Nanobody design against an integron gene cassette protein

The binder covers a mostly helical surface of an integron gene cassette protein from Hyphomicrobiales, where nonpolar side chains lie among charged ones. All structures and binding effects described here are computed predictions, and none has been measured.

Target sequence: MTNDIQTIDRKIAAFAVETFLKAGFLLGVNDGDTTTITRSRDAVAILSAMFTTDQDRLLVYRHCDNKYFGWVLFIYGNTGWDVINDYTGNIEGVMVAVGAYAQEFEPAAREC

Starting nanobody: EVQLVESGGGLVQAGGSLRLSCVASGISLEDNVNAWYRQPPGNERDWVATIIFESTDYADSVKGRFTVSRDNAKNTLYLQMNSLEPEDTATYYCWDWLNDIWGQGTLVTVSS

Computed backbone of the complex, before any changes:
């Protein structure tokens, strides 16, 4: 009911969406086959377009000129906290924060 | 048992204010996406406001008059509605994105 694998990956993806939007980016969603949204700032619409396949590529666009800037790939159905598979280097500033959030869900067995 | 329960609706004169509450049970609203929707009589359900983590967004028709907030300690979502207009008359529903559940609604009637 609370923080199972499916809930964890959704929380991390939602945090990423908020973090990019707060940083002033626009977002799109490619589900591995189809790009369903481009250049959106509507968090609910973006999230509603996600989680329909086993992966999503969150497309990142610059607000100032609407140009495609980078992407992050989420892969679902694993341990949840490892949902961030890869991303382009030019969005690393945002992804550091997203990665730190994701690490909060790592098992305590990794302590020390 | 997972549920959302709205309250605070009622009859109010135009220009008045109401605060709606949505109390969550069996789930946490923390680190989540929640929204308010409304269904005017004889019409479809319309988006009103969203809170995603700490960020908020509003429909143009309510911007500046409505404020969405969340109190994680009380596990409660709020909608403060000021400067109410007859067009705000609707049944108001809260929604939890993570668990995809809706409340049963609370009726707001704004008289001229």
């Amino acid at each position: 009911m609370t923080n199972d694998i499916q809930t964890i990956d959704r929380k991390i993806a939602a945090f990423a969406v908020e973090t990019f939007l707060k940083a002033g980016f626009l977002l799109g969603v490619n589900d591995g086959d189809t790009t369903t949204i481009t250049r959106s700032r509507d968090a609910v619409a973006i999230l509603s377009a996600m989680f329909t396949t086993d992966q999503d590529r969150l497309l990142v666009y610059r607000h100032c000129d609407n140009k495609y800037f980078g992407w992050v790939l989420f892969i679902y159905g694993n341990t949840g906290w490892d949902v961030i598979n890869d991303y382009t280097g030019n969005i690393e500033g945002v992804m550091v924060a997203v990665g730190a959030y994701a690490q909060e869900f790592e098992p305590a067995a990794r302590e020390c | 048992e997972v549920q959302l329960v709205e309250s605070g609706g009622g009859l109010v004169q135009a220009g008045g204010s109401l605060r709606l509450s949505c109390v969550a049970s069996g789930i946490s609203l923390e680190d989540n996406v929640n929204a308010w929707y409304r269904q005017p009589p004889g019409n479809e359900r319309d988006w009103v406001a969203t809170i995603i983590f700490e960020s908020t967004d509003y429909a143009d028709s309510v911007k500046g008059r409505f404020t969405v907030s969340r109190d994680n300690a009380k596990n409660t979502l709020y909608l403060q509605m000021n400067s109410l207009e007859p067009e705000d008359t609707a049944t108001y529903y809260c929604w939890d994105w993570l668990n995809d559940i809706w409340g049963q609604g609370t009726l707001v009637t704004v008289s001229s």

Residues are numbered sequentially along each chain, without an antibody numbering scheme. Every change is made in the nanobody, and each variant is compared with the reference, the best design up to that point.

1. What happens when T50N and I52L are made together in CDR2? The modelled interface improves, and this variant becomes the reference. N50 rests against target V44, as threonine did. L52 keeps isoleucine's contact with target E18 but exchanges A43 for A14 and L47. Leucine may fit this largely nonpolar patch better, although this variant cannot separate the two changes.

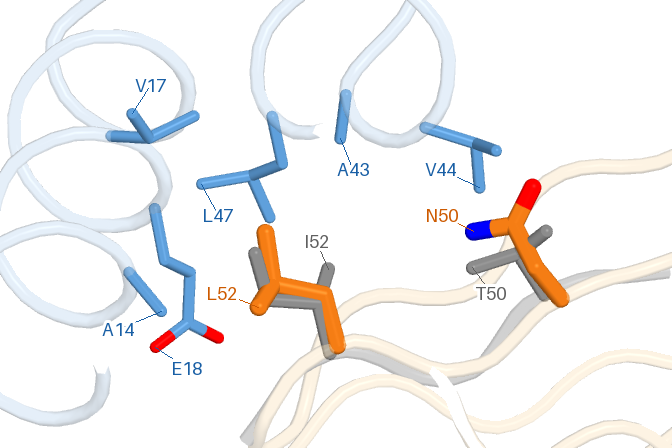
T50N and I52L near target A14, E18, A43, V44 and L47, with old side chains gray, new ones orange and target residues blue. Dashes in these pictures mark polar contacts in a single prediction; only those that persist from model to model count as bonds in the text.

2. How does D31E in CDR1 fare? It is expected to enhance affinity and is carried forward. Like aspartate, glutamate lies against target K11 and Y101 and hydrogen-bonds to Y101. It also forms a salt bridge with K11, probably because its extra methylene brings the carboxylate within reach.

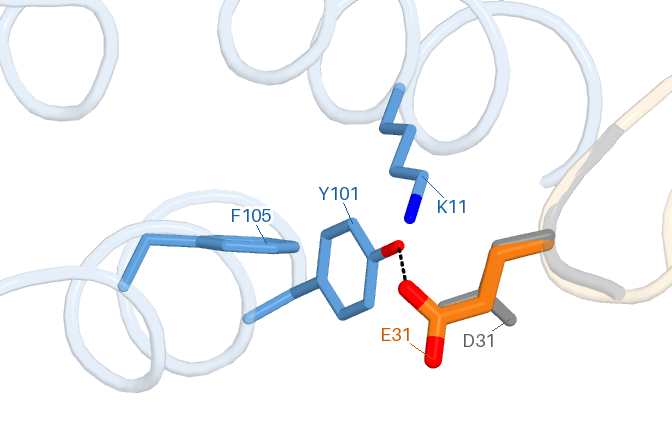
D31E beside target K11, Y101 and F105.

3. What does S55T do in CDR2? Predicted affinity is about the same, so serine stays. Threonine retains the hydroxyl and reproduces serine's packing and its backbone and side-chain hydrogen bonds with target E18. The added methyl finds no new partner.

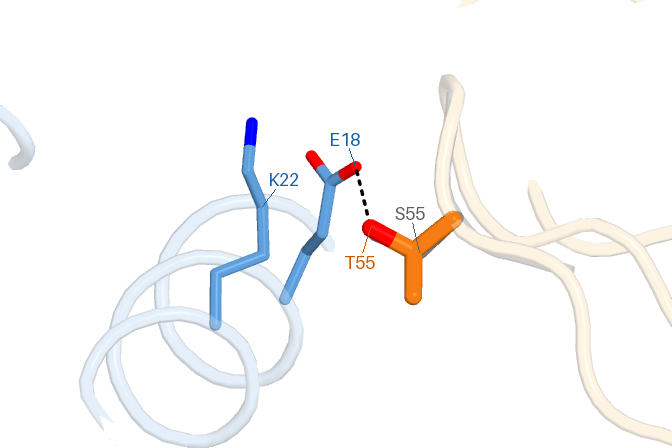
S55T beside target E18 and K22.

4. What follows from E31V in CDR1? The variant is a much poorer predicted binder and is dropped. The model can no longer place the nanobody with confidence. Valine can neither pair with target K11 nor hydrogen-bond to Y101, which suggests that this site needs glutamate's polar end.

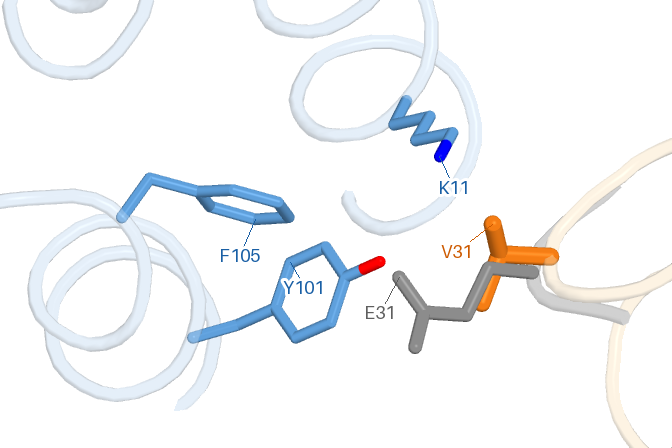
E31V with target K11, Y101 and F105.

5. Does E54S in CDR2 make a difference? The modelled interface is about as good as before, and the reference stands. The backbone hydrogen bond to target E18 survives, and serine adds a hydrogen bond to K22. Nearby, binder F53 gains a backbone bond to E18, and binder L52 shifts from target A14 to A43. Position 54 seems to work mainly through its backbone.

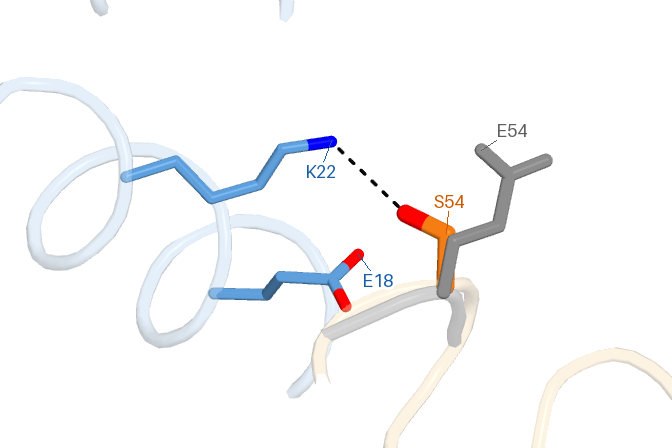
E54S beside target E18 and K22.

6. What is the effect of L52I, which restores the starting residue? It is expected to reduce affinity sharply, so leucine remains. Isoleucine still touches target E18 but trades A14 for A43, and binder E31 loses its salt bridge with K11. Branching closer to the backbone may seat the nanobody differently. The result points to leucine as a contributor to the first variant's gain.

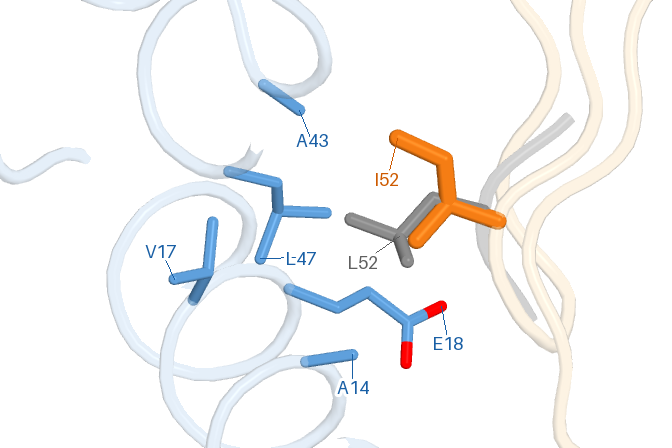
L52I among target A14, V17, E18, A43 and L47.

7. How does the design respond to F53Y in CDR2? The modelled interface deteriorates greatly, and phenylalanine is kept. Tyrosine preserves the ring's contacts with target A14, F15, E18 and Y101 and adds hydrogen bonds to Y101 and the K11 backbone. Binder E31, however, stops packing against Y101. The hydroxyl may crowd this corner or be costly to bury, though the contacts do not fully explain so large a loss.

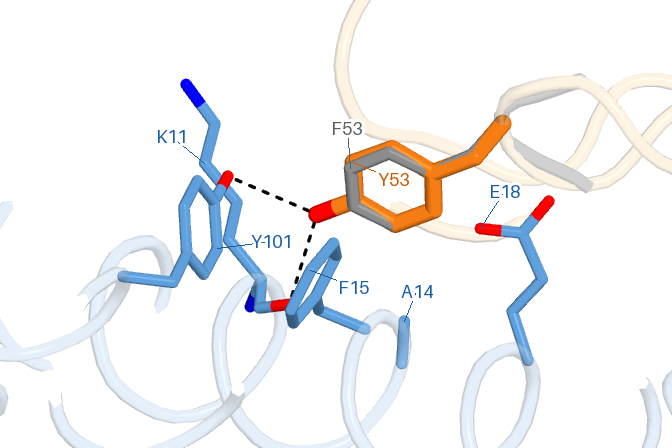
F53Y among target K11, A14, F15, E18 and Y101.

8. What comes of pairing E31L in CDR1 with E54Y in CDR2? Predicted affinity falls steeply, and neither change is adopted. No reliable binding arrangement emerges. Leucine removes the carboxylate that engaged target K11 and Y101, echoing E31V, but the bulky tyrosine could also interfere with the backbone bond from position 54 to target E18.

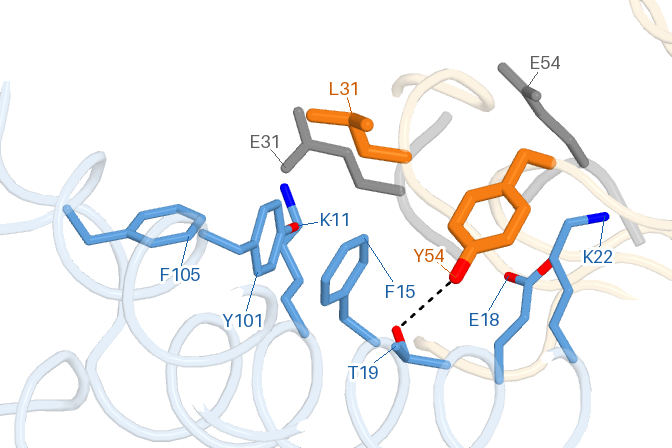
E31L and E54Y with target K11, E18, K22 and Y101.

9. And E31D in CDR1 together with L52P in CDR2? This is a far poorer predicted binder, and the reference is unchanged. Its position on the target is uncertain. Aspartate was compatible with a defined interface in the first variant, so proline is the likelier cause. It constrains the backbone and lacks leucine's reach toward target A14 and E18.

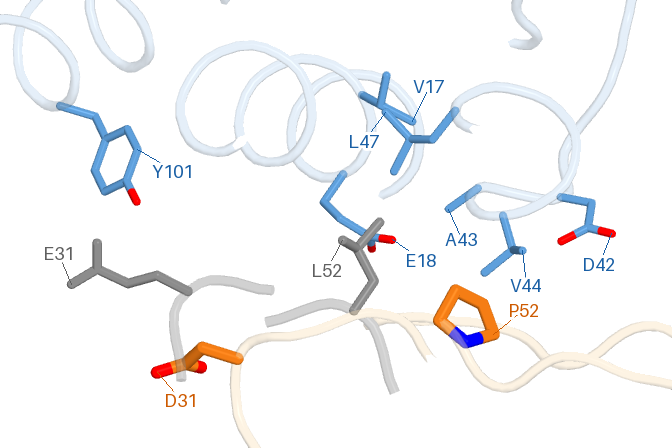
E31D and L52P with target V17, E18, A43, L47 and Y101.

10. What does L52H bring to CDR2? A large drop in affinity is expected, and the change is discarded. The model settles on no dependable complex. A flat, polar imidazole is probably a poor substitute for leucine against target A14 and the carbon chain of E18.

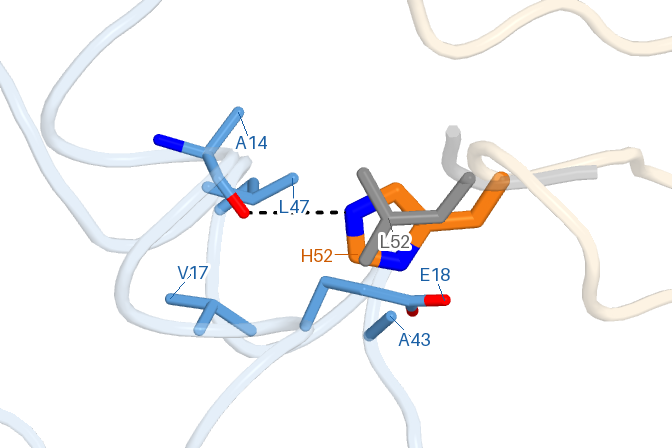
L52H with target A14, V17, E18, A43 and L47.

11. How does S55R in CDR2 turn out? The modelled interface deteriorates, so serine is retained. Arginine gives up serine's contacts with target E18, reaching instead to L21 and hydrogen-bonding to the R41 backbone, while binder L52 picks up target L47. The new positive charge sits close to that of R41, and repulsion may outweigh the added contacts.

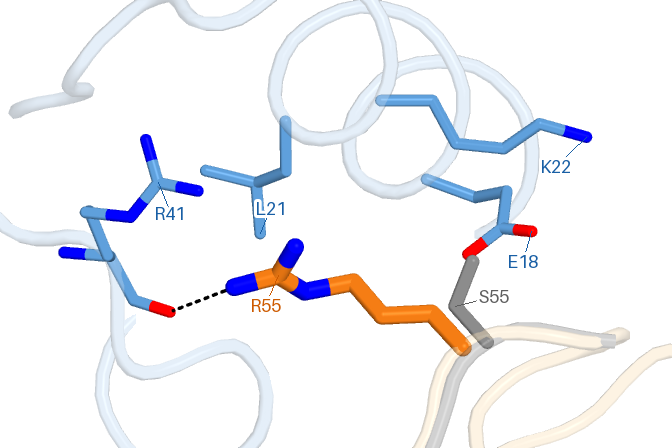
S55R near target E18, L21, K22 and R41.

12. What is the result of F53D in CDR2? It is expected to reduce affinity severely and is not kept. The nanobody has no well-defined placement. Aspartate removes the ring that lay against target A14, F15 and Y101 and would put a negative charge near E18, both plausible penalties.

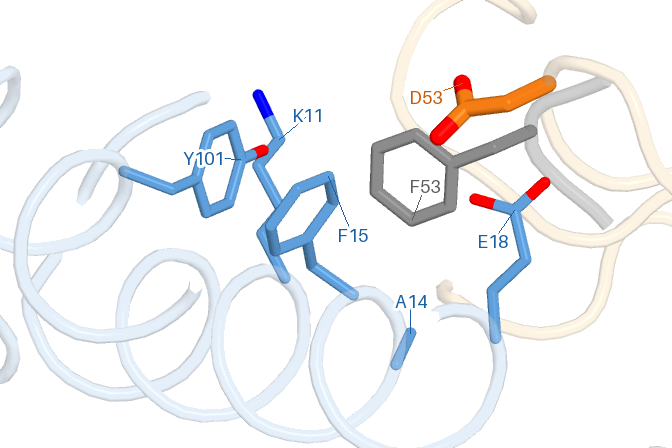
F53D laid onto the earlier design's pose, with target K11, A14, F15, E18 and Y101.

13. What does V33L do in CDR1? The variant is a better predicted binder and becomes the reference. Valine only grazed target V44 and L47, whereas the longer leucine packs against them, apparently filling spare room on a hydrophobic patch. Binder L52 also shifts its contact from target A14 to L47.

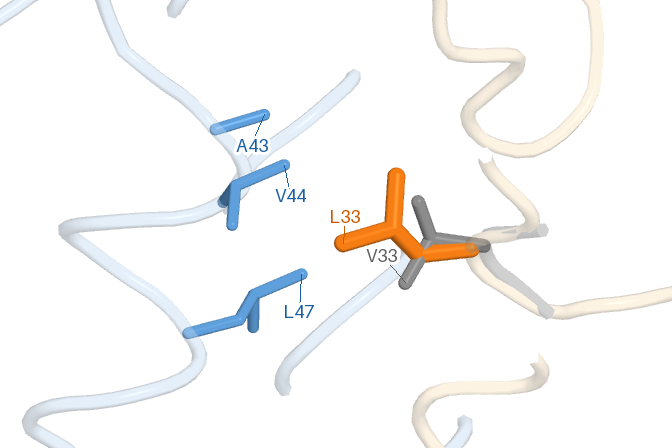
V33L beside target A43, V44 and L47.

14. How does L98Y in CDR3 compare? The modelled interface becomes much worse, and leucine stays. Leucine lay against target T7, R10 and K11. Tyrosine leaves K11 for Q6 and makes hydrogen bonds with T7 and R10, while binder L52 regains target A14. The contacts give no clear reason for the size of the loss, though the larger ring may fit this stretch of helix less well.

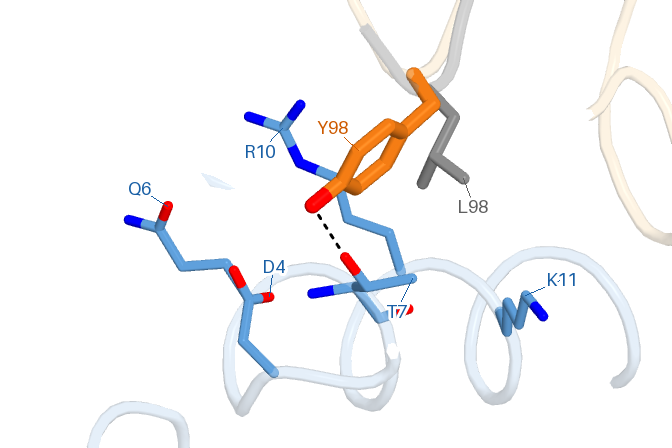
L98Y near target Q6, T7, R10 and K11.

15. What happens with E30D and L33V together in CDR1? They are expected to reduce affinity, and neither is carried forward. Position 30 has no consistent target contact with either acid. V33 keeps target L47 but loses V44, and binder L52 returns to target A14. Undoing the earlier gain at position 33 is the likely explanation, although an effect of E30D cannot be excluded.

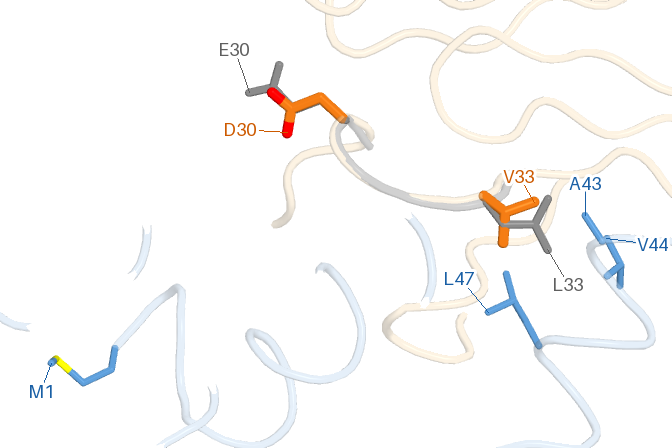
E30D and L33V with target M1, A43, V44 and L47.

16. What is the outcome of S55L in CDR2? Predicted affinity hardly changes, and the reference stands. Leucine loses serine's hydrogen bonds to target E18 but packs against E18, L21 and K22, while binder L98 loses touch with target T7. The new packing seems to compensate, so the hydrogen bonds at this position appear replaceable.

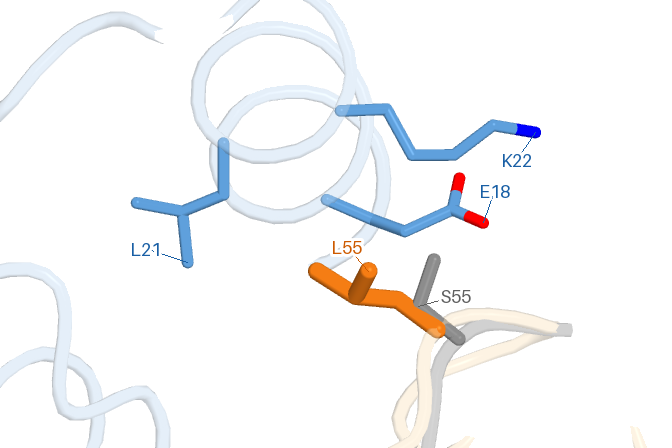
S55L beside target E18, L21 and K22.

The best design overall is variant 13, which carries D31E, V33L, T50N and I52L. It is a far better predicted binder than the starting nanobody, and its interface is modelled with confidence.

Final nanobody: EVQLVESGGGLVQAGGSLRLSCVASGISLEENLNAWYRQPPGNERDWVANILFESTDYADSVKGRFTVSRDNAKNTLYLQMNSLEPEDTATYYCWDWLNDIWGQGTLVTVSS

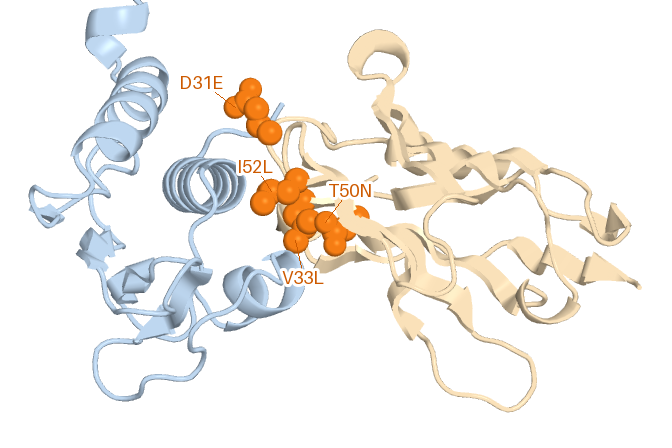
The final complex, with the target pale blue, the binder pale orange and the side chains that differ from the start as orange spheres.

For this target, the predictions favor closely fitting hydrophobic side chains with an acidic residue beside them. In the binder, position 33 suits leucine against target V44 and L47, position 52 suits leucine against V17, E18 and L47, and position 53 suits phenylalanine against A14, F15, E18 and Y101. Binder L98 lies along target T7, R10 and K11. Glutamate is preferred at binder position 31, where it packs against target K11 and hydrogen-bonds to Y101, although its salt bridge does not appear in the final model.

Binder W95 and N50 touch target V44, and W97 covers R10, A14, L47 and F51. The tryptophans were never varied and N50 was never tested alone, so their individual value is unknown. Binder positions 54 and 55, next to target E18, are more tolerant, accepting serine at 54 and threonine or leucine at 55.

The predictions argue against nonpolar residues at binder position 31, a return to valine at 33, isoleucine, histidine or probably proline at 52, aspartate at 53, and a positive charge at 55 near target R41. They also disfavor tyrosine at 53 and 98, even though it adds hydrogen bonds at both.